# Shaping a minibinder for fructosamine-3-kinase

The target was fructosamine-3-kinase from Actinomycetes, possibly a single domain of it: MLDPDDVWSDDLGPSGVVVRSAEKLDGGVANSTWRVTLADGEVVVVKTSSTAPDGLFAAEAAGLEILREHGLRTPEMLAVSQRSLTLEALEPAKPETDRFWEAAGRAIAGLHGTTSPKFGWDHDGWLGRLPQENDWDDDGHRFFATRRILRYFREPKLQQALDTADLAALERLCDRLGDLLPAAPAVLTHGDLWHANIIATADGEPVFIDPAVSWTWAEVDISMAYCTGSVPERFFAAYHELRPPEPGWRERMELLNLRERLCVLAHFGPTGDCVARIRETLDRFA

The starting design was an 85-residue minibinder: MELHGYEVLEVDILSRKDDDGEPEIVFDLTLKEIGSDSDELETTRYVMTKEGLKQDDPEAQEMIERMYKGLKEILNALYRKRGGR

This is the structural model for those sequences.
């Protein structure tokens, strides 16, 4: 029950700034996203969650800040609390031109120029509503196996959808990563890089949203863009002009994208062809 | 956010005063029935006073109080930012 004095005295705020309306946006899996119009006409975007674990929004805010520090345009962070994140409201998305996709590819190539001696992050983060485990590791193959693949074995929806043979195949695949994936340095990654998280602005510049940052392989970001979003070849061409790929990069995409497919399975269960795609990858590589 | 089997899609908020000069807050909700094949939306109005909602709707009162507490936190955070913090 709200304290009546708090409701009336605090909700109008100094200088008469009050909320005029809130409109729910279609959005992410972890929280509710609202377009909030203030009485003075200012519009902000607010992400909220009544069930948010401690640190969820602080982690997103820190992620947006470090991406901005390394050359990506992100929405301005206006405020953060334990239960909310308030961001600059972007203008309605503009058409995704060839110039936009080229600029997005170049921006991500620039981000991936930032390296770390270790894989991980200062703290665990979030991908959707699930923890992203980021304990530091010097070994990229061990990091990917333990923190991006095997960590999903405990998730109830994954346990319900995959059988014992599937899990054994995932373990065998993880034991073979050194043979399947080139050793590469850890780079700063966006972490949730798919079409919906790259927004076109009026000047044709990309704005990046909803990060799940960590130091990991550049191709983890690329695999998600390649496999899960409607990201055109022009993005990858522009990216690869600045960061030439190791041979066979396209063949690695579904293997690296197991991270995302397992995450989707853990969030939503066996929707669409998710299980079939996981099994196809296992048949190919395990 | 849900109310009586509906998802809340939009909230319009108006501050006003009653005949005695006491403040009232009007919430106009735009609702979509959860699980419906229809694209139809419904609109309903709640009026919050010092004593609570004028409508006898405990589920709505709890939801609106929680929403308004969340909005208060947003406003407080924005005021701190605008104060140069």
């Amino acid at each position: 029950m709200l304290d009546p004095d708090d409701v009336w005295s605090d909700d109008l705020g100094p200088s008469g700034v009050v909320v005029r309306s809130a409109e729910k946006l279609d959005g992410g899996v972890a929280n509710s996203t609202w377009r909030v119009t203030l009485a003075d006409g200012e519009v902000v975007v607010v992400k909220t969650s009544s069930t948010a674990p401690d640190g969820l929004f602080a982690a997103e805010a820190a992620g947006l800040e470090i991406l901005r520090e390394h050359g990506l345009r992100t929405p301005e962070m206006l405020a953060v609390s334990q239960r909310s994140l308030t961001l600059e409201a972007l203008e309605p998305a503009k058409p995704e031109t060839d110039r936009f996709w080229e600029a997005a590819g170049r921006a991500i190539a620039g981000l991936h120029g930032t390296t770390s001696p270790k894989f991980g992050w200062d703290h665990d983060g979030w991908l959707g509503r699930l923890p992203q485990e980021n304990d530091w590791d010097d070994d990229g193959h061990r990091f990917f196996a333990t923190r991006r693949i095997l960590r999903y074995f405990r998730e109830p929806k994954l346990q319900q959808a995959l059988d014992t043979a599937d899990l054994a195949a995932l373990e065998r695949l993880c034991d073979r990563l050194g043979d399947l994936l080139p050793a590469a340095p850890a780079v700063l990654t966006h972490g949730d890089l798919w079409h919906a998280n790259i927004i076109a602005t009026a000047d044709g510049e990309p704005v990046f949203i909803d990060p799940a940052v960590s130091w990991t392989w550049a191709e983890v970001d690329i695999s998600m863009a390649y496999c899960t979003g409607s990201v055109p070849e022009r993005f990858f061409a522009a990216y690869h002009e600045l960061r030439p790929p190791e041979p066979g990069w396209r063949e690695r995409m579904e293997l690296l994208n197991l991270r995302e497919r397992l995450c989707v399975l853990a969030h939503f269960g066996p929707t669409g062809d998710c299980v079939a795609r996981i099994r196809e990858t296992l048949d190919r590589f395990a | 956010m849900e109310l009586h089997g509906y998802e809340v899609l939009e909230v319009d908020i108006l501050s006003r005063k009653d005949d005695d000069g006491e403040p009232e807050i009007v919430f106009d909700l735009t609702l979509k029935e959860i699980g419906s094949d229809s694209d139809e939306l419904e609109t309903t109005r709640y009026v919050m006073t010092k004593e609570g909602l004028k409508q006898d709707d405990p589920e709505a009162q709890e939801m609106i109080e929680r929403m308004y507490k969340g909005l208060k936190e947003i406003l407080n955070a924005l005021y701190r930012k605008r104060g140069g913090r």

All structures and outcomes here were computed rather than measured, and real binding may differ.

The binder's first strand lay alongside a target strand, with backbone hydrogen bonds joining binder L9, V11 and I13 to target K24, A22 and R20, respectively. The binder's helix covered a neighboring hydrophobic patch, setting L71 and L75 against target V19, and I74 against target V46. Binder P23, I25 and K50 gathered around target W8, and salt bridges included one from binder E7 to target K24.

Each candidate was made by mutating the best design so far, the incumbent, and was then compared with it.

## 1. M1I

Under M1I, the interface with the target was predicted to become neither stronger nor weaker. The binder's first residue sat in a loop and rested against target W34. Isoleucine is shorter and more rigid than methionine, but it is also hydrophobic and reached the same tryptophan, which may be why the two were interchangeable. Binder K72 also packed against target D6 in this model. The starting design remained the incumbent.

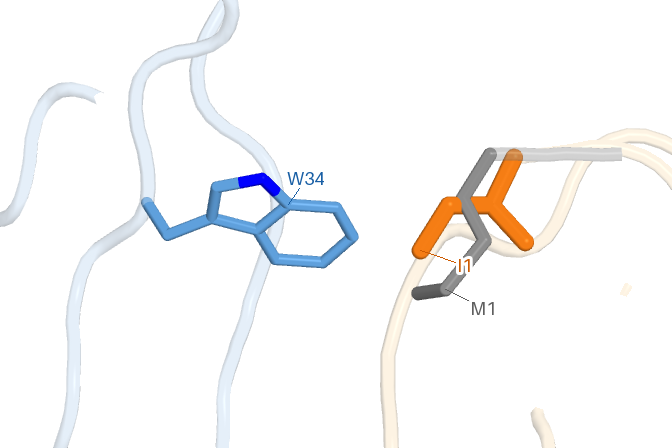
Binder mutation M1I beside target W34, with the old side chain in gray, the new one in orange and the target in blue. These views use one predicted model apiece and draw its polar contacts as dashes; only those that persist from model to model count as bonds in the text.

## 2. M48Y

As for M48Y, this candidate was expected to bind the target much like the incumbent. Methionine 48, on the binder's third strand, only grazed target W8. Tyrosine lay against target L2 and hydrogen-bonded to its backbone. That looks like progress, but a polar group gives up bonds with water to make such a contact, so the net benefit may have been small. The mutation was not kept.

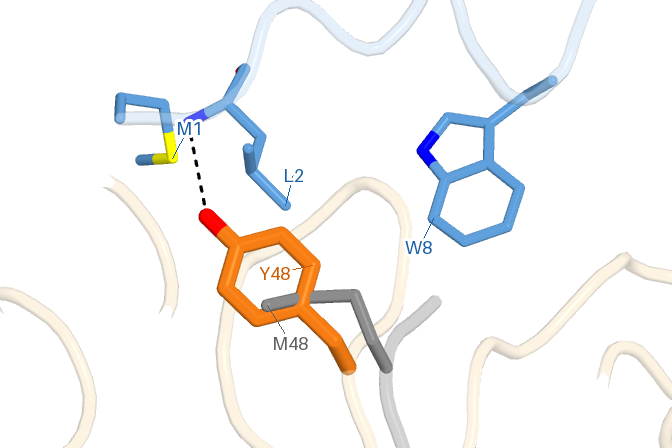
Binder mutation M48Y with target M1, L2 and W8.

## 3. I13L

The predicted binding outcome for I13L, compared with the incumbent, was a wash. On the binder's first strand, both isomers touched target V19 and made the backbone hydrogen bond to target R20. Leucine also leaned on R20, and binder I25 picked up target V7. With the original contacts intact, these additions seemed to matter little, and isoleucine stayed.

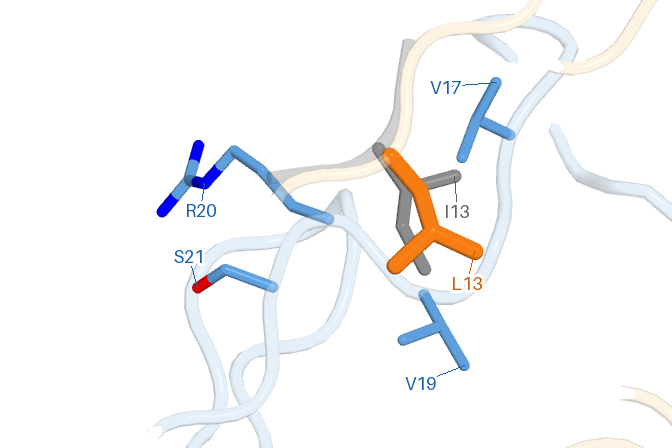
Binder mutation I13L with target V17, V19, R20 and S21.

## 4. V11I

With V11I, the modelled interface came out about as strong as the incumbent's. This first-strand position kept its backbone hydrogen bond to target A22, and the longer side chain reached target W34. Valine and isoleucine both branch at the beta carbon, a shape that suits strands, so either plausibly supported the pairing. Valine was retained.

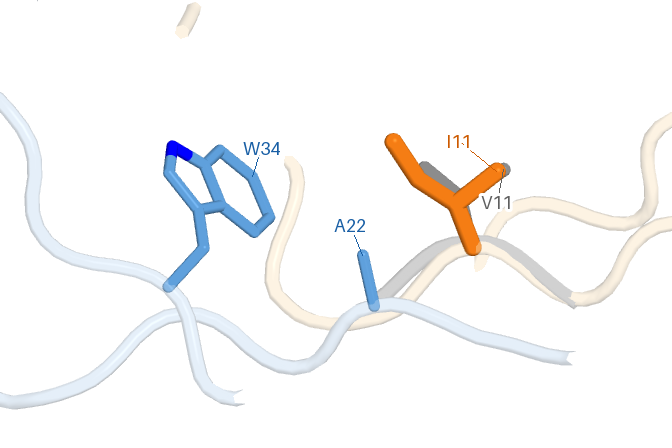
Binder mutation V11I with target A22 and W34.

## 5. E10K

Given E10K, the binder was predicted to hold the target far more tightly. Glutamate 10, on the binder's first strand, had made only glancing contact with target A22 and E23. Lysine settled against E23, and binder K72 gained packing with target D6.

Charge is the likely explanation. The old glutamate put a negative charge near another on the target's strand, whereas lysine offered a positive one, although the model showed no salt bridge between the pair. The K72 contact is a less likely cause, since it had also appeared with M1I to no clear benefit. The E10K candidate became the incumbent.

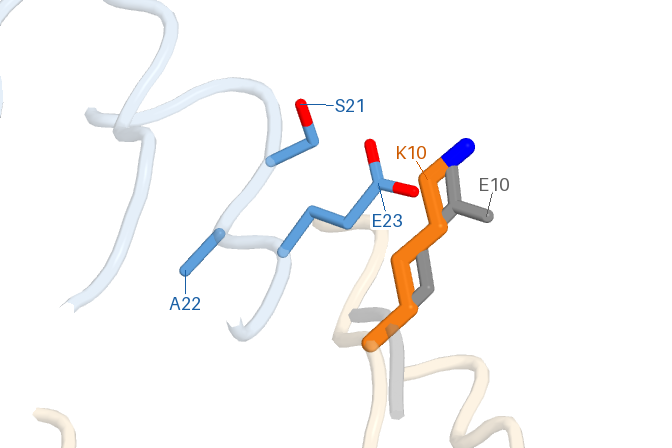
Binder mutation E10K with target S21, A22 and E23.

## 6. L9E and I13V

Against the new incumbent, the computed outcome for L9E with I13V was a loss. Both first-strand positions kept their backbone hydrogen bonds, to target K24 and R20 respectively, but the shorter valine no longer packed against target V19. Glutamate 9 formed no salt bridge with target K24, and it returned negative charge to the neighborhood of target E23. Either mutation could have been responsible, and neither was carried forward.

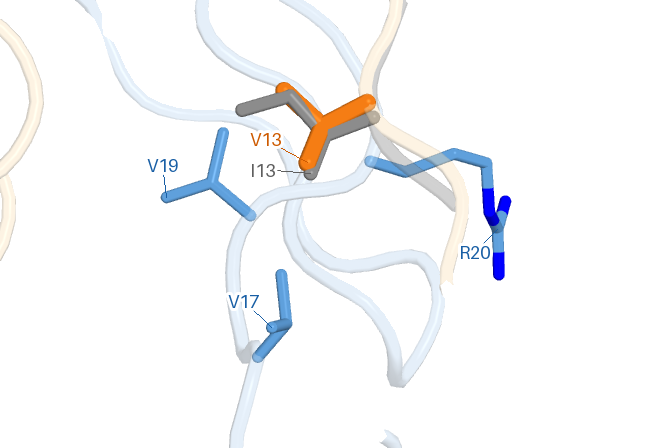
Binder mutation I13V with target V17, V19 and R20.

## 7. L9Y and P23Y

Under L9Y and P23Y together, the interface was predicted to become far weaker. Tyrosine 9 preserved the first strand's backbone bond to target K24 and added packing and a hydrogen bond with target E23. On the binder's second strand, however, proline 23 had rested on target W8, and its replacement merely brushed target S9.

The binder also shifted on the target, with its L75 meeting target L12 and its K72 losing its packing against target D6. The large rings may not have fitted the original arrangement, though their effects could not be separated. The incumbent stayed.

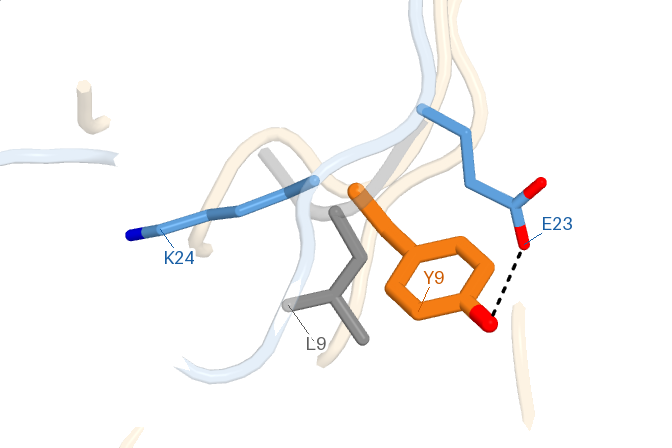
Binder mutation L9Y with target E23 and K24.

## 8. K10W and M48I

As for K10W with M48I, the candidate was expected to bind far more loosely. In the incumbent, binder K10 lay against target E23 and binder M48 against target L2. The mutant could not be placed on the target with confidence, so there were no reliable new contacts to interpret. Trading a positive charge for a bulky ring is a plausible cause, but the branched residue on the third strand may also have contributed. Both mutations were dropped.

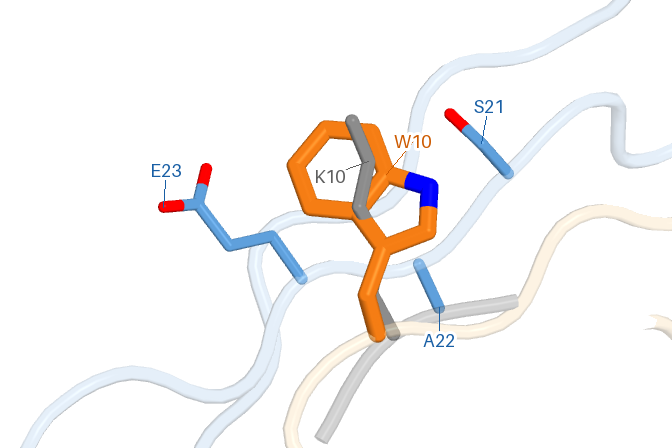
Binder mutation K10W with target S21, A22 and E23.

## 9. K10T

The predicted result for K10T, relative to the incumbent, was a loss. Threonine generally suits strands, and it still touched target E23. Elsewhere, binder K72 gained a hydrogen bond to the backbone of target D6, binder I74 met target S84, and binder K81 left target L78. Since contact with E23 survived, the result suggested that lysine's charge or reach mattered more than contact alone. Lysine stayed.

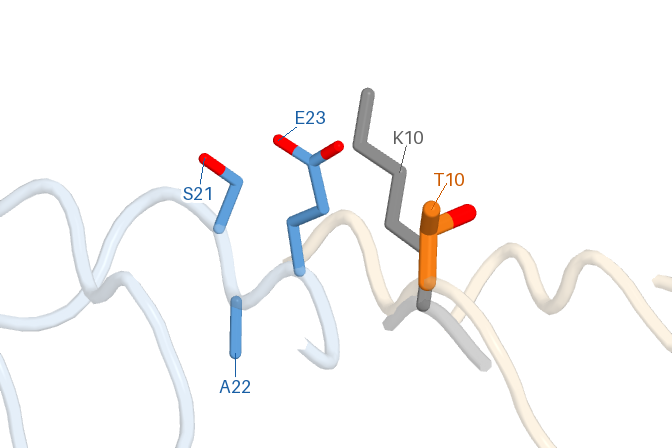
Binder mutation K10T with target S21, A22 and E23.

## 10. V11I alongside K10

Under V11I, now next to lysine 10, the predicted strength of the interface was essentially unchanged. The backbone hydrogen bond to target A22 persisted, though this time isoleucine did not pack against target W34. The outcome was similar with or without that contact, so it probably counted for little. The incumbent kept its valine.

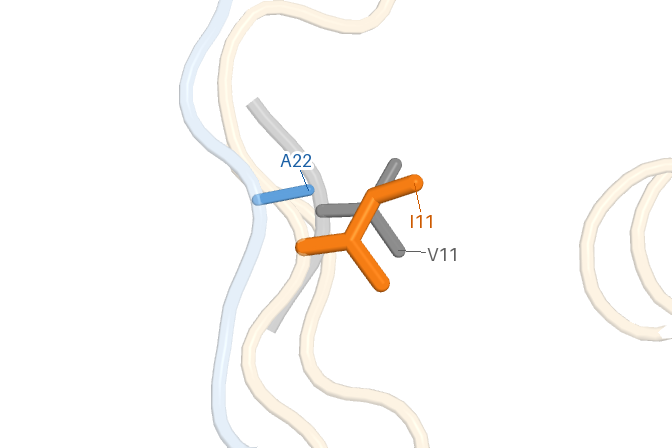
Binder mutation V11I with target A22.

## 11. V11E and E65P

Carrying V11E and E65P, the binder was predicted to grip the target far more loosely. Glutamate 11 switched its backbone partner from target A22 to K24, formed a salt bridge with that lysine, and packed against both K24 and W34. This suggested that the paired strands had slipped out of register.

In the binder's helix, E65 had touched target M1 and L2 and hydrogen-bonded to the backbone of that M1. Proline, which lacks the amide hydrogen used in helical bonding, made no lasting contact. The whole binder moved, its own M1 leaving target W34 and its M48 and Y68 leaving target L2. Either mutation might have driven the rearrangement, and the pair was discarded.

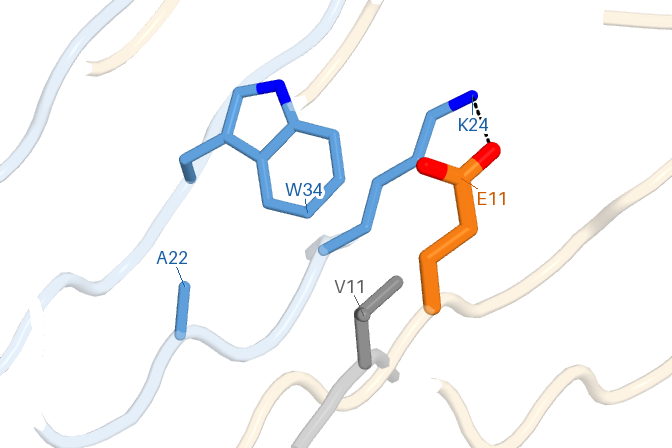
Binder mutation V11E with target A22, K24 and W34.

## 12. K10I

For K10I, the computed binding outcome against the incumbent was a loss. Isoleucine sat against target E23 as lysine had, but a hydrocarbon side chain offers nothing to a carboxylate's charge. Both a polar and a hydrophobic neutral residue had now fallen short at this strand position, supporting the inference that positive charge was useful there. The mutation was not kept.

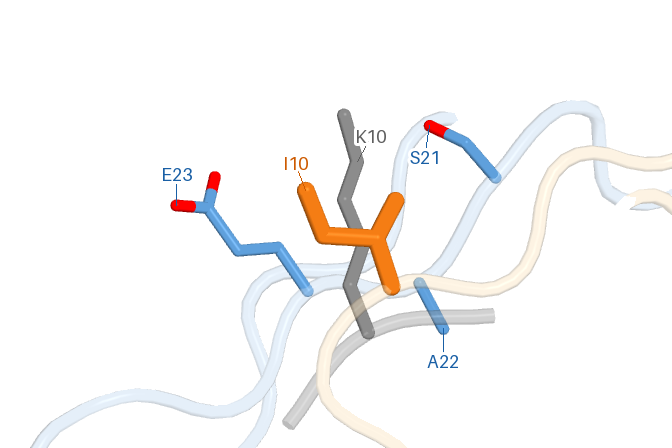
Binder mutation K10I with target S21, A22 and E23.

## 13. Y68L

With Y68L, the interface was expected to be neither stronger nor weaker. The tyrosine on the binder's helix had rested against target L2, while leucine met target L12 instead, and binder M48 also lost L2. Exchanging hydrophobic partners may have roughly balanced out. The incumbent was unchanged.

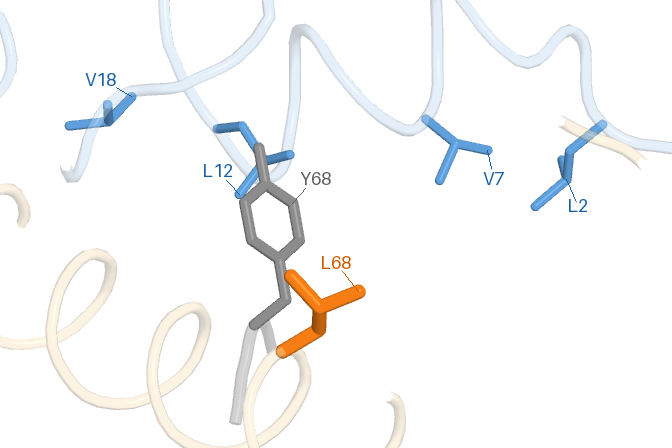
Binder mutation Y68L with target L2, V7, L12 and V18.

## 14. S15D

As for S15D, the candidate was modelled as binding about as tightly as the incumbent. Neither serine nor aspartate at this position on the binder's first strand kept in touch with the target, which probably explains why the added charge was tolerated. Packing between binder E65 and target M1, and between binder Y68 and target L2, disappeared at no evident cost. Serine stayed.

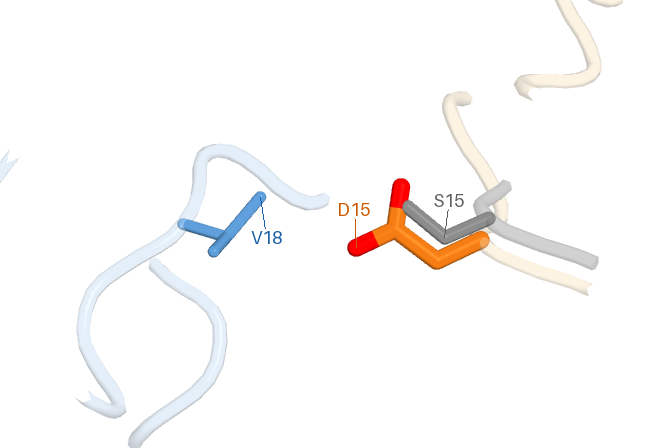
Binder mutation S15D with target V18.

## 15. L75A and L78V

The predicted outcome for L75A with L78V, set against the incumbent, was a gain. Both mutations shrank side chains on the binder's helix. Leucine 75 had touched target V18, V19 and L38, and alanine kept only V18. At binder position 78, valine maintained contact with the target's own L78 and added target L38.

Other binder residues gained packing: V11 with target A22, L71 with target V36, and K72 with target V18. Meanwhile, binder E65 and Y68 lost their packing with target M1 and L2, respectively. Smaller side chains may have let the helix seat more snugly on the hydrophobic patch, though neither mutation was tested alone. Both were carried into the new incumbent.

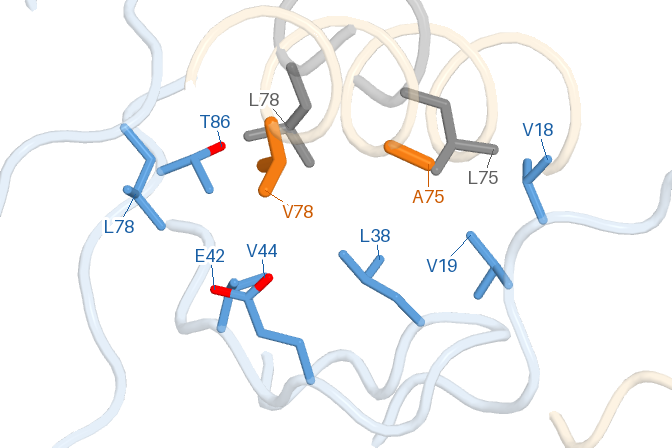
Binder mutations L75A and L78V with target V18, V19, L38, E42, V44, L78 and T86.

## 16. T49L and K50D

Under T49L and K50D, the interface was predicted to stay about as strong as before. In this binder loop, T49 had skimmed target W8 and K50 had lain against it. Neither replacement held a consistent contact, the binder shifted, and its I25 also came away from W8. The contacts do not explain why these losses cost so little. Neither mutation was kept.

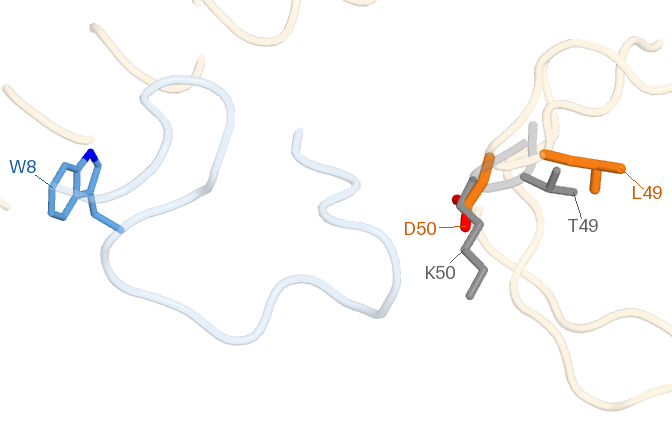
Binder mutations T49L and K50D with target W8.

## The final design

The best design overall was candidate 15, which carried E10K, L75A and L78V and was predicted to bind far better than the start.

Its sequence was: MELHGYEVLKVDILSRKDDDGEPEIVFDLTLKEIGSDSDELETTRYVMTKEGLKQDDPEAQEMIERMYKGLKEIANAVYRKRGGR

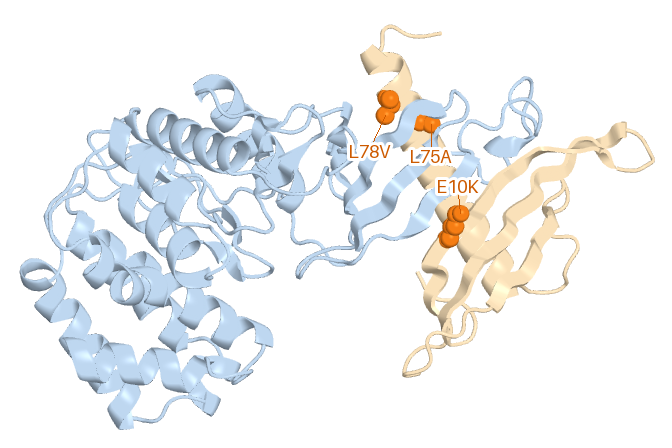
The final complex, with the target in pale blue, the binder in pale orange and the side chains changed by E10K, L75A and L78V as orange spheres.

## What this target wants from a binder

The predictions favored a binder strand paired through positions 9, 11 and 13 with target K24, A22 and R20. The clearest preference was for lysine at binder position 10, facing target E23, where glutamate, threonine and isoleucine all fared worse. Valine or isoleucine suited position 11, and isoleucine or leucine at 13 was long enough to reach target V19.

On the binder's helix, the models favored hydrophobic residues of modest bulk: L71 and I74 against target V19, A22, V36 and V46, and the smaller pair A75 and V78 against target V18, L38 and L78. Salt bridges from binder E7 to target K24 and from binder R82 to target E42 and E76 completed the interface, though neither binder residue was varied. Binder positions 1, 15, 48, 49, 50 and 68 each tolerated a substitution.

The predictions argued against giving up the positive charge at binder position 10. They also disfavored paired mutations that put large aromatics or glutamate into the pairing strand, including the combinations with tyrosine at 23 or proline in the helix, although the blame within each pair remained unresolved.